The target is a GIY-YIG nuclease family protein from Bradyrhizobium: MTIQNPKPSDGKRIHGVYWLHLPEHTDPFTQGYVGITHRKSRQKEHRDSRRIPSGFIFTVLAENLTRFEAATMEWEHRKERNIGWNTKKGGGKFIRALMASGASPNV

The starting binder is an antibody Fv, numbered sequentially along each chain: VH: EVQLLESGGGLVQPGGSLRLSCAASGFTFSKYVMSWVRQAPGKGLEWVSAINSDGDETYYADSVKGRFTISRDNSKNTLYLQMNSLRAEDTAVYYCARPRGPYRFLSGLWGRGTLVTVSS VL: QSVLTQPPSVSAAPGQKVTISCSGSSSNIGLFHVSWYQQLPGTAPKLLIYDSSKRPSGIPDRFSGSKSGTSATLGITGLQTGDEADYYCGTFDYSLEAPVFGGGTKLTVL

In silico complex, binder last:
């Protein structure tokens, strides 16, 4: 199954952006882990992961997003590798190519 | 004064190679995505390649993939385009461009261009 | 052929107005905003309009842009001889995953 790139005008509003952090963290743009989910069980997956410190706080940054909106927000928070607890750039290759073009989506 | 200045163009035979440079000044080069856009004589604009601010992601038009390599040296404020396996259809003026400004809607900085002629 | 279609040329007298069309598809103009570029003879392109209708600082308000469906339009009023140039539209294409430009329109001020 091939997963298509996100479209600006496309998709159900079933995605959210979350932030995993310590109690002392104050800035999702520089600290913690930012990710996208459309599942309620994402918290449990991270609690079982050895890559994220135990005792993290799960904060919802946004919900009711399309896939495109969520990817864009993830890109905005993680434009470069190795920000906070993330090792990879956010948004995915298509969003990063779009942002590199200088073009803007219709919405 | 914000400027982009391309160099390294010239006449080259098909199959040859050429390296273009673009010297940037008047802005914090390392904070910006950069791109190359070309224009064949008497023709329109064609996007060629882009590179993100830290240089670790590169993007290419299908017509140049595998033959051209974009790179940057942020310590020298310089953008590069290595062009290999050149073809006659690569003949064009090559523009260095900054497609996004420091704000999302302030973009459109272009260099003066450098001519590449691929001819026997 | 260009992905975006523009008329090859337009002309009008000084003081008049013209419009330049840019026709695309649901994979480009239908999804993404349009930019317009002015290229004066012998010079590099210059950004004239971004986000389909906005002007950068320094561009006079007699230049305007609009977009509807899969087409965009550049409007120029109060034509001056210094407006003689090639005009290009540009946007992003979803299917190509890359920027695309129109073929250009030569404006002659008679």
């Amino acid at each position: 199954m091939t997963i298509q790139n996100p479209k600006p005008s496309d998709g159900k509003r079933i995605h959210g952006v979350y932030w995993l952090h310590l109690p002392e963290h104050t800035d999702p743009f520089t600290q913690g882990y930012v990710g996208i989910t459309h599942r309620k069980s994402r918290q449990k997956e991270h609690r079982d992961s050895r890559r994220i410190p135990s005792g993290f706080i799960f904060t919802v940054l946004a919900e009711n997003l399309t896939r495109f909106e969520a990817a864009t927000m993830e890109w905005e928070h993680r434009k470069e590798r190795n920000i906070g607890w993330n090792t990879k750039k956010g948004g995915g290759k298509f969003i990063r190519a779009l942002m590199a073009s200088g073009a803007s989506p219709n919405v | 004064e914000v400027q982009l200045l391309e160099s390294g163009g010239g006449l080259v035979q098909p199959g040859g190679s050429l390296r273009l440079s673009c010297a940037a000044s008047g802005f914090t080069f390392s904070k910006y995505v950069m791109s190359w856009v070309r224009q064949a004589p008497g023709k329109g604009l064609e996007w060629v390649s882009a590179i993100n601010s830290d240089g670790d992601e590169t993007y290419y038009a299908d017509s140049v993939k595998g033959r051209f390599t974009i790179s940057r040296d942020n310590s020298k404020n310089t953008l590069y385009l290595q062009m290999n396996s050149l073809r006659a259809e690569d003949t064009a003026v090559y523009y260095c461009a900054r497609p996004r400004g420091p704000y999302r809607f302030l973009s459109g900085l272009w260099g003066r261009g450098t001519l590449v002629t691929v001819s026997s | 052929q260009s992905v975006l279609t523009q008329p090859p040329s337009v002309s009008a007298a000084p003081g008049q107005k013209v419009t330049i069309s840019c026709s695309g598809s649901s994979s480009n103009i239908g999804l993404f905003h349009v930019s317009w570029y002015q290229q004066l003879p012998g010079t590099a392109p210059k950004l004239l309009i971004y986000d389909s209708s906005k002007r950068p600082s320094g561009i006079p308000d007699r230049f305007s842009g609009s977009k509807s469906g899969t087409s965009a339009t550049l409007g120029i009023t109060g034509l001056q001889t210094g407006d003689e140039a090639d005009y290009y539209c540009g946007t992003f294409d979803y299917s190509l995953e890359a920027p695309v430009f129109g073929g250009g329109t030569k404006l002659t001020v008679l």

All structures and binding outcomes here are computed, and none has been measured.

Step 1. Are heavy-chain Ser53 to Thr, light-chain Gly30 to Ala and light-chain Phe92 to Arg together positive, negative or null for affinity?

Prediction: Strongly negative, most likely. In the starting baseline, Phe92 in CDR-L3 rests against target Phe94, Ala97, Leu98 and Ser101. The Gly30 backbone hydrogen-bonds to target Asn106, and Ser53 only grazes target Glu80. The variant cannot be placed reliably. A charged arginine probably suits the largely nonpolar patch poorly, though any of the swaps could contribute.

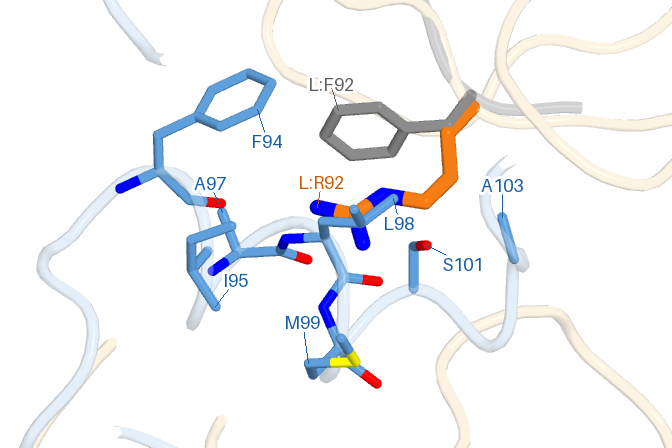
Light-chain Phe92 to Arg, overlaid on the earlier pose, with the old side chain gray, the new one orange and target residues including Phe94, Ala97 and Leu98 blue. Only one of the repeated predictions is pictured each time, with dashes for its possible hydrogen bonds; the text counts only contacts that most of the models share.

Step 2. What's the binding outcome of heavy-chain Arg104 to Asp with light-chain His33 to Tyr and Pro99 to Ala?

Prediction: A large reduction. His33 in CDR-L1 lies against target Ser104 and uses its backbone to hydrogen-bond with that residue and target Asn106. Light-chain Pro99 touches target Ser101, while Arg104 just brushes target Pro105. No dependable pose emerges for the variant, so the cause stays unresolved.

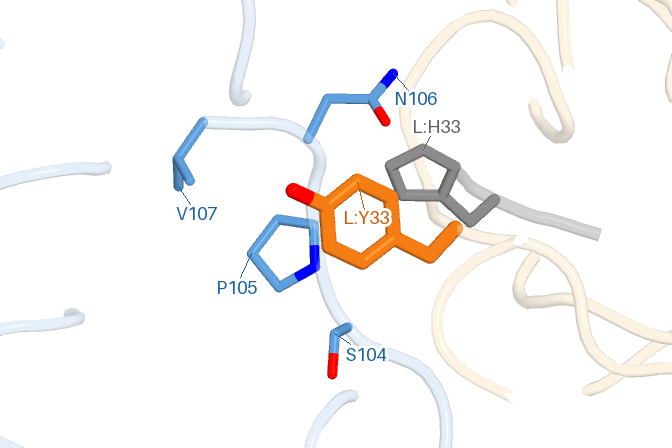
Light-chain His33 to Tyr, beside target Ser104, Pro105 and Asn106.

Step 3. Does heavy-chain Pro99 to Ile with light-chain Tyr94 to Asn reduce binding to the target?

Prediction: Yes, it reduces it sharply. Heavy-chain Pro99 in CDR-H3 meets target Ser101. Tyr94 in CDR-L3 lies along target Asn5, Lys7 and Phe94 and hydrogen-bonds to the Asn5 backbone. The new contacts are uncertain. Asparagine may be too short to span that surface, and replacing the proline may reshape CDR-H3.

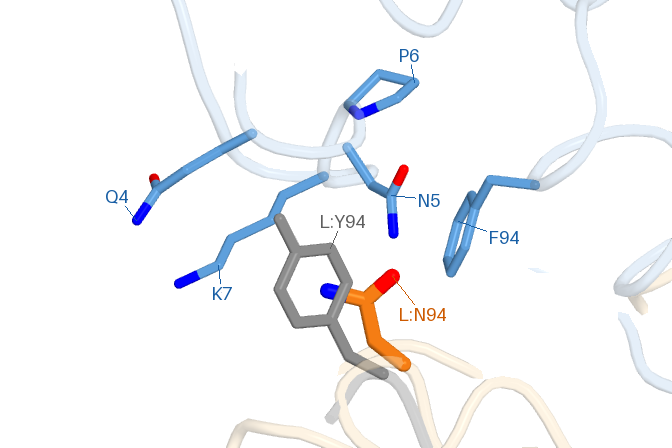
Light-chain Tyr94 to Asn, overlaid on the earlier pose near target Asn5, Lys7 and Phe94.

Step 4. Does heavy-chain Tyr59 to Asn with light-chain Phe92 to Leu weaken the interaction between the binder and the target?

Prediction: Yes, it weakens it greatly. Both rings lean on a target helix: Tyr59 in CDR-H2 on Arg96, Ala97 and Ala100, and Phe92 on the patch around Leu98. The variant has no convincing placement. Lost aromatic surface is a plausible cause, but the two effects cannot be separated.

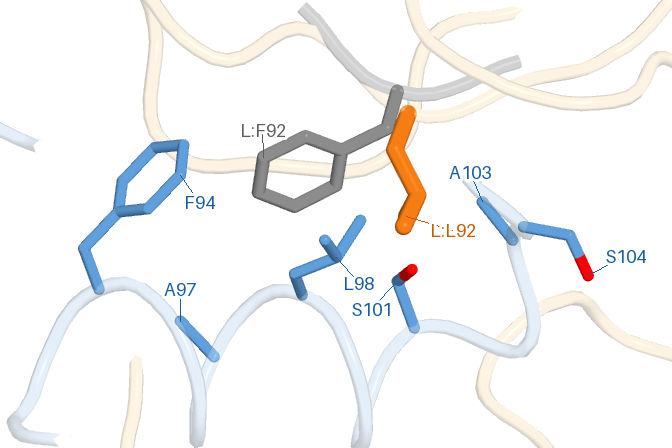
Light-chain Phe92 to Leu, overlaid on the earlier pose near target Phe94, Ala97, Leu98 and Ser101.

Step 5. How would you rate heavy-chain Asn52 to Asp with light-chain Phe32 to Trp for affinity: positive, negative or null?

Prediction: Positive, most likely, and both swaps enter the baseline. Asn52 in CDR-H2 hardly reaches target Lys89, whereas the negatively charged aspartate forms a salt bridge with it. Heavy-chain Asp56 now also presses against that lysine. In CDR-L1, the larger Trp32 ring keeps the contacts with target Pro8, Leu98 and Pro105 and adds target Phe68 and Phe94. The gain could come from charge pairing, wider nonpolar packing or both.

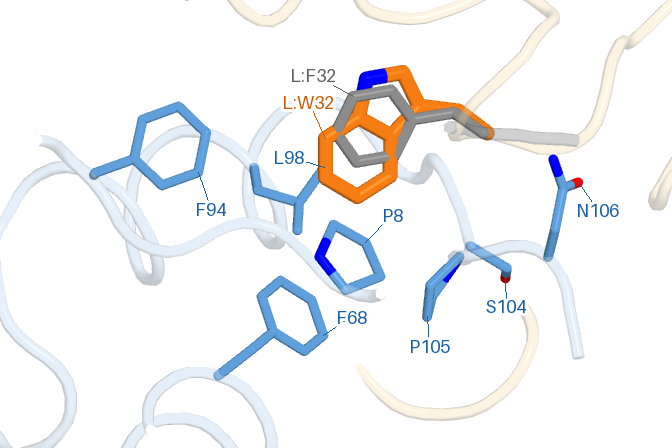
Light-chain Phe32 to Trp, among target Pro8, Phe68, Phe94, Leu98 and Pro105.

Step 6. What's the binding outcome of heavy-chain Pro102 to Tyr and Tyr103 to Gly with light-chain His33 to Glu?

Prediction: An improvement, and all three swaps are carried forward. In CDR-H3, Tyr102 reaches target Trp75 where proline had no lasting contact. Position 103 makes no steady contact before or after. Glu33 keeps histidine's packing and backbone hydrogen bond with target Ser104. It also lies against target Asn106 and hydrogen-bonds to it and to the backbone of target Val107. This step alone cannot divide the credit.

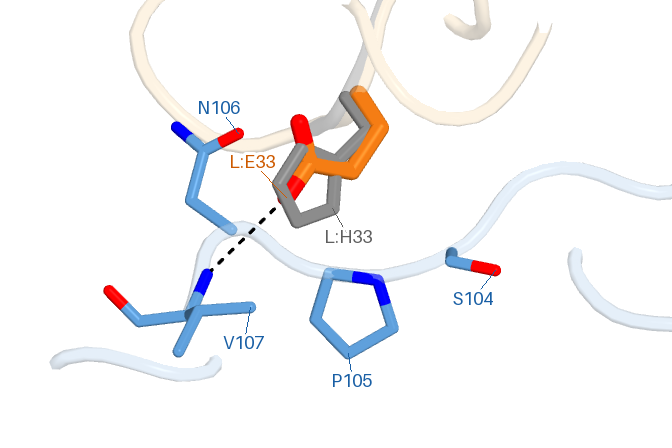
Light-chain His33 to Glu, beside target Ser104, Asn106 and Val107.

Step 7. Does the reverse swap, light-chain Glu33 to His, reduce binding to the target?

Prediction: Yes, it reduces it, so glutamate stays. Histidine holds on to target Ser104 but gives up the contacts with target Asn106 and Val107. This isolates a contribution from Glu33, probably through its fuller grip on the end of the target chain.

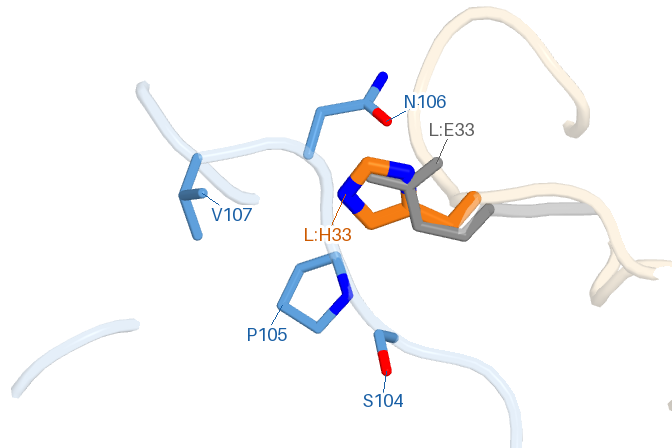
Light-chain Glu33 to His, beside target Ser104, Asn106 and Val107.

Step 8. Does heavy-chain Val33 to Leu weaken the interaction?

Prediction: Yes, it weakens it severely. Either side chain at this CDR-H1 position sits against target Ala100, so the contacts do not explain the loss. The compact, beta-branched valine may fit a space that leucine crowds.

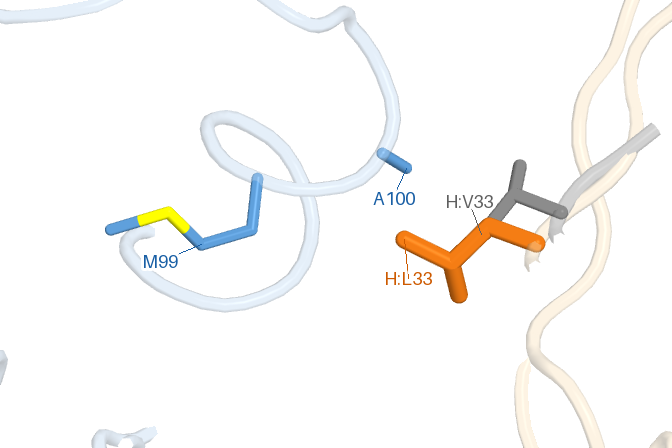
Heavy-chain Val33 to Leu, near target Met99 and Ala100.

Step 9. Is heavy-chain Tyr59 to Arg with light-chain Pro99 to Gly positive, negative or null for affinity?

Prediction: Strongly negative, most likely. In the baseline, Tyr59 covers target Ala97 and Ala100, and light-chain Pro99 in CDR-L3 meets target Ser101. The variant yields no trustworthy pose. Arginine may be repelled by nearby target Lys93 and Arg96, and glycine may loosen CDR-L3, but neither swap is tested alone.

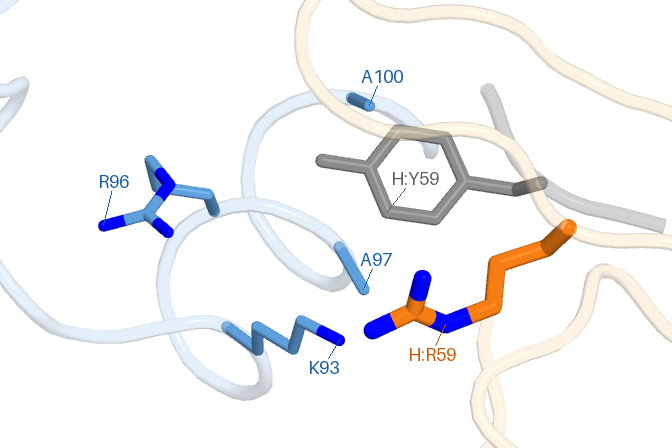
Heavy-chain Tyr59 to Arg, overlaid on the earlier pose near target Lys93, Arg96, Ala97 and Ala100.

Step 10. What's the binding outcome of light-chain Pro99 to Tyr?

Prediction: An improvement, and the tyrosine joins the baseline. Like proline, it contacts target Ser101. Elsewhere, heavy-chain Asp56 loses its packing and salt bridge with target Arg81. These contacts do not account for the gain, though the larger ring may fill the space beside the target helix better.

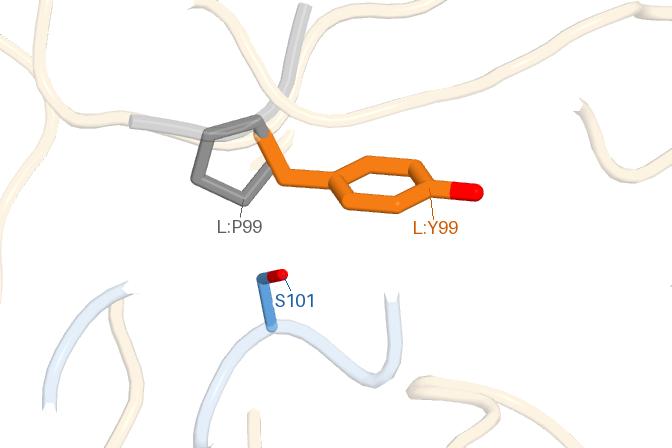
Light-chain Pro99 to Tyr, next to target Ser101.

Step 11. Does light-chain Tyr94 to Leu reduce binding to the target?

Prediction: Yes, it reduces it greatly. Leucine still touches target Asn5, Lys7 and Phe94, but the hydrogen bond to the Asn5 backbone disappears, and light-chain Glu97 loses contact with target Phe94. Heavy-chain Asp56 regains its salt bridge to target Arg81 and light-chain Leu31 adds a backbone hydrogen bond to target Asn106, yet these do not compensate. Tyrosine's combination of ring and hydroxyl appears to matter.

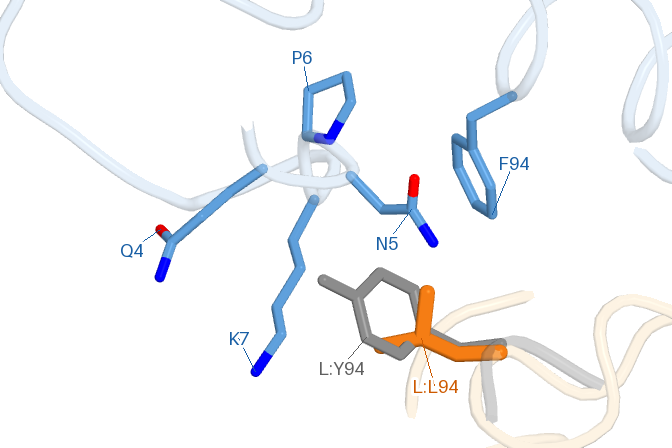
Light-chain Tyr94 to Leu, near target Asn5, Lys7 and Phe94.

Step 12. Does heavy-chain Tyr59 to Phe weaken the interaction?

Prediction: No, it is essentially unaffected, and the baseline keeps tyrosine. Phenylalanine preserves the packing against target Arg96, Ala97 and Ala100 and also reaches target Lys93. Here the ring seems to do the work, leaving the hydroxyl dispensable.

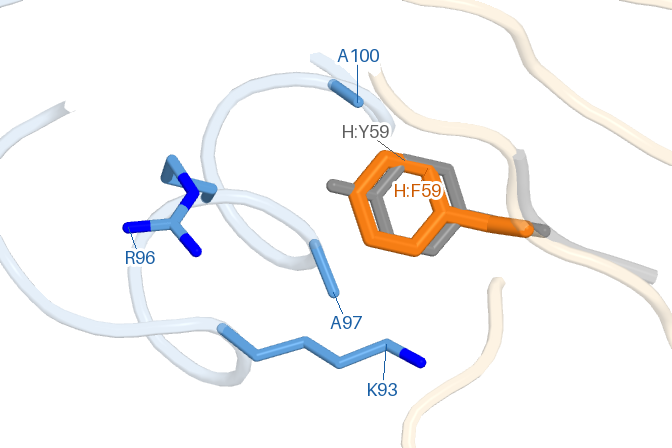
Heavy-chain Tyr59 to Phe, beside target Lys93, Arg96, Ala97 and Ala100.

Step 13. How would you rate heavy-chain Leu106 to Asn with light-chain Asp51 to Pro and Thr91 to Ala for affinity: positive, negative or null?

Prediction: Strongly negative, most likely. Asp51 in CDR-L2 hydrogen-bonds to target Ser104, Thr91 in CDR-L3 skims target Ala103, and Leu106 in CDR-H3 has no stable target contact. None of the replacements engages the target steadily, and the binder adopts a different pose. The lost hydrogen bond or altered loop shapes could be responsible.

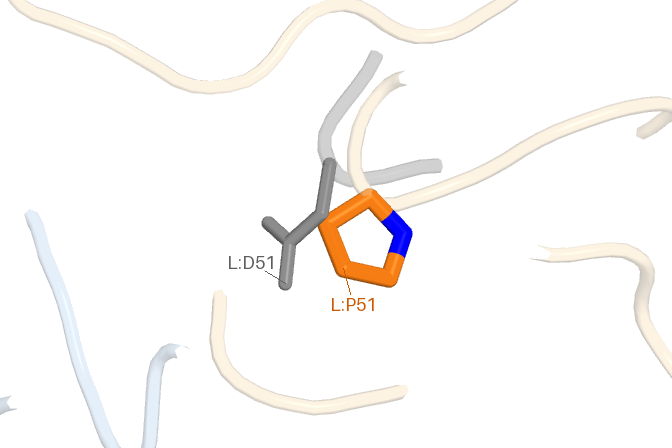
Light-chain Asp51 to Pro, with the old binder overlaid on the new pose and no target residue close enough to draw.

Step 14. What's the binding outcome of heavy-chain Glu57 to Asp with heavy-chain Tyr59 to Phe?

Prediction: No meaningful shift, so neither is kept. In CDR-H2, Asp57 retains glutamate's packing and salt bridge with target Arg96 and adds a bridge to target Lys89. Phe59 again adds target Lys93, and heavy-chain Asp56 touches target Arg81. The extra contacts bring no evident benefit.

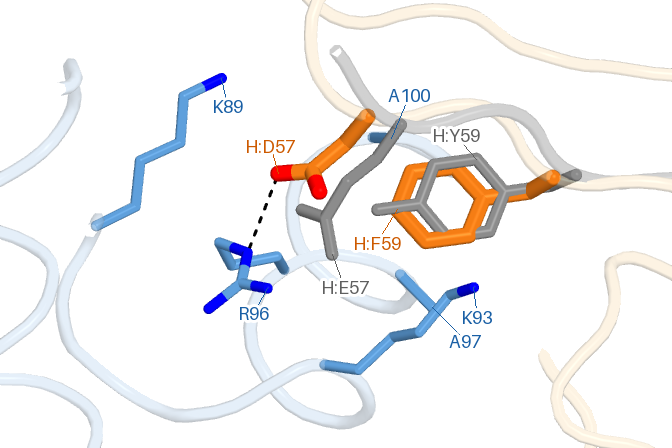
Heavy-chain Glu57 to Asp and Tyr59 to Phe, near target Lys89, Lys93, Arg96 and Ala100.

Step 15. Does heavy-chain Glu57 to Asp alone reduce binding to the target?

Prediction: No, binding holds, and the baseline is unchanged. Aspartate again pairs with target Lys89 as well as Arg96, and heavy-chain Asp56 recovers its packing and salt bridge with target Arg81. Either acid seems adequate, perhaps because further salt bridges barely repay the cost of removing water from the charges.

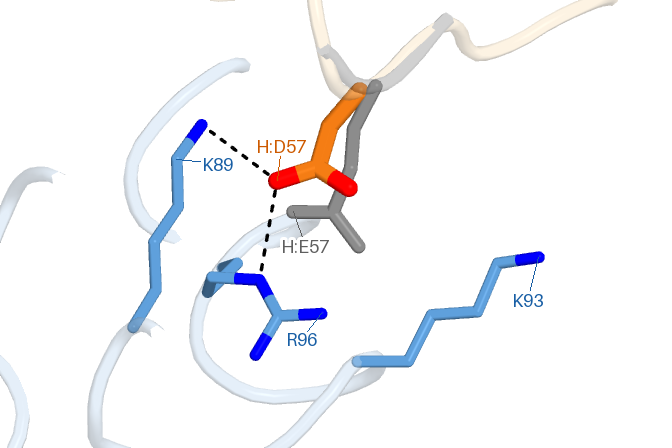
Heavy-chain Glu57 to Asp, near target Lys89, Lys93 and Arg96.

The best design is the one from step 10, which is predicted to bind far better than the start. It carries heavy-chain Asn52 to Asp, Pro102 to Tyr and Tyr103 to Gly, with light-chain Phe32 to Trp, His33 to Glu and Pro99 to Tyr.

Its sequence is: VH: EVQLLESGGGLVQPGGSLRLSCAASGFTFSKYVMSWVRQAPGKGLEWVSAIDSDGDETYYADSVKGRFTISRDNSKNTLYLQMNSLRAEDTAVYYCARPRGYGRFLSGLWGRGTLVTVSS VL: QSVLTQPPSVSAAPGQKVTISCSGSSSNIGLWEVSWYQQLPGTAPKLLIYDSSKRPSGIPDRFSGSKSGTSATLGITGLQTGDEADYYCGTFDYSLEAYVFGGGTKLTVL

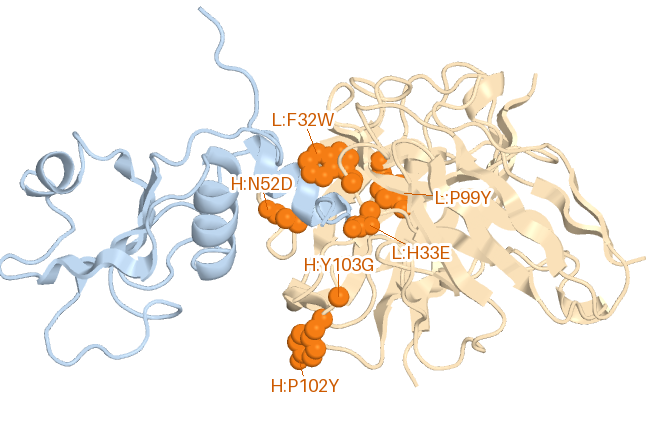
The final complex, with the target pale blue, the binder pale orange and side chains that differ from the start as orange spheres.

Against this target, the predictions favor aromatic light-chain residues around the helix bearing target Phe94, Leu98 and Ser101. These are the binder's Trp32, Phe92, Tyr94 and Tyr99, with single swaps supporting the last two. Along the target's tail, from Ser104 to Val107, they favor light-chain Glu33 over histidine, amid hydrogen bonds from the CDR-L1 backbone and light-chain Asp51 and Lys67.

On the heavy chain, the favored design sets acids at 52, 54, 56 and 57 against target Lys89 and Arg96, with Glu or Asp serving at 57. It also has Tyr or Phe at 59 and a compact valine at 33. The clearest swaps to avoid are leucine at heavy-chain 33 or light-chain 94. Combined swaps also warn, less specifically, against losing the rings at heavy-chain 59 and light-chain 92, shrinking light-chain 99 or placing proline at light-chain 51.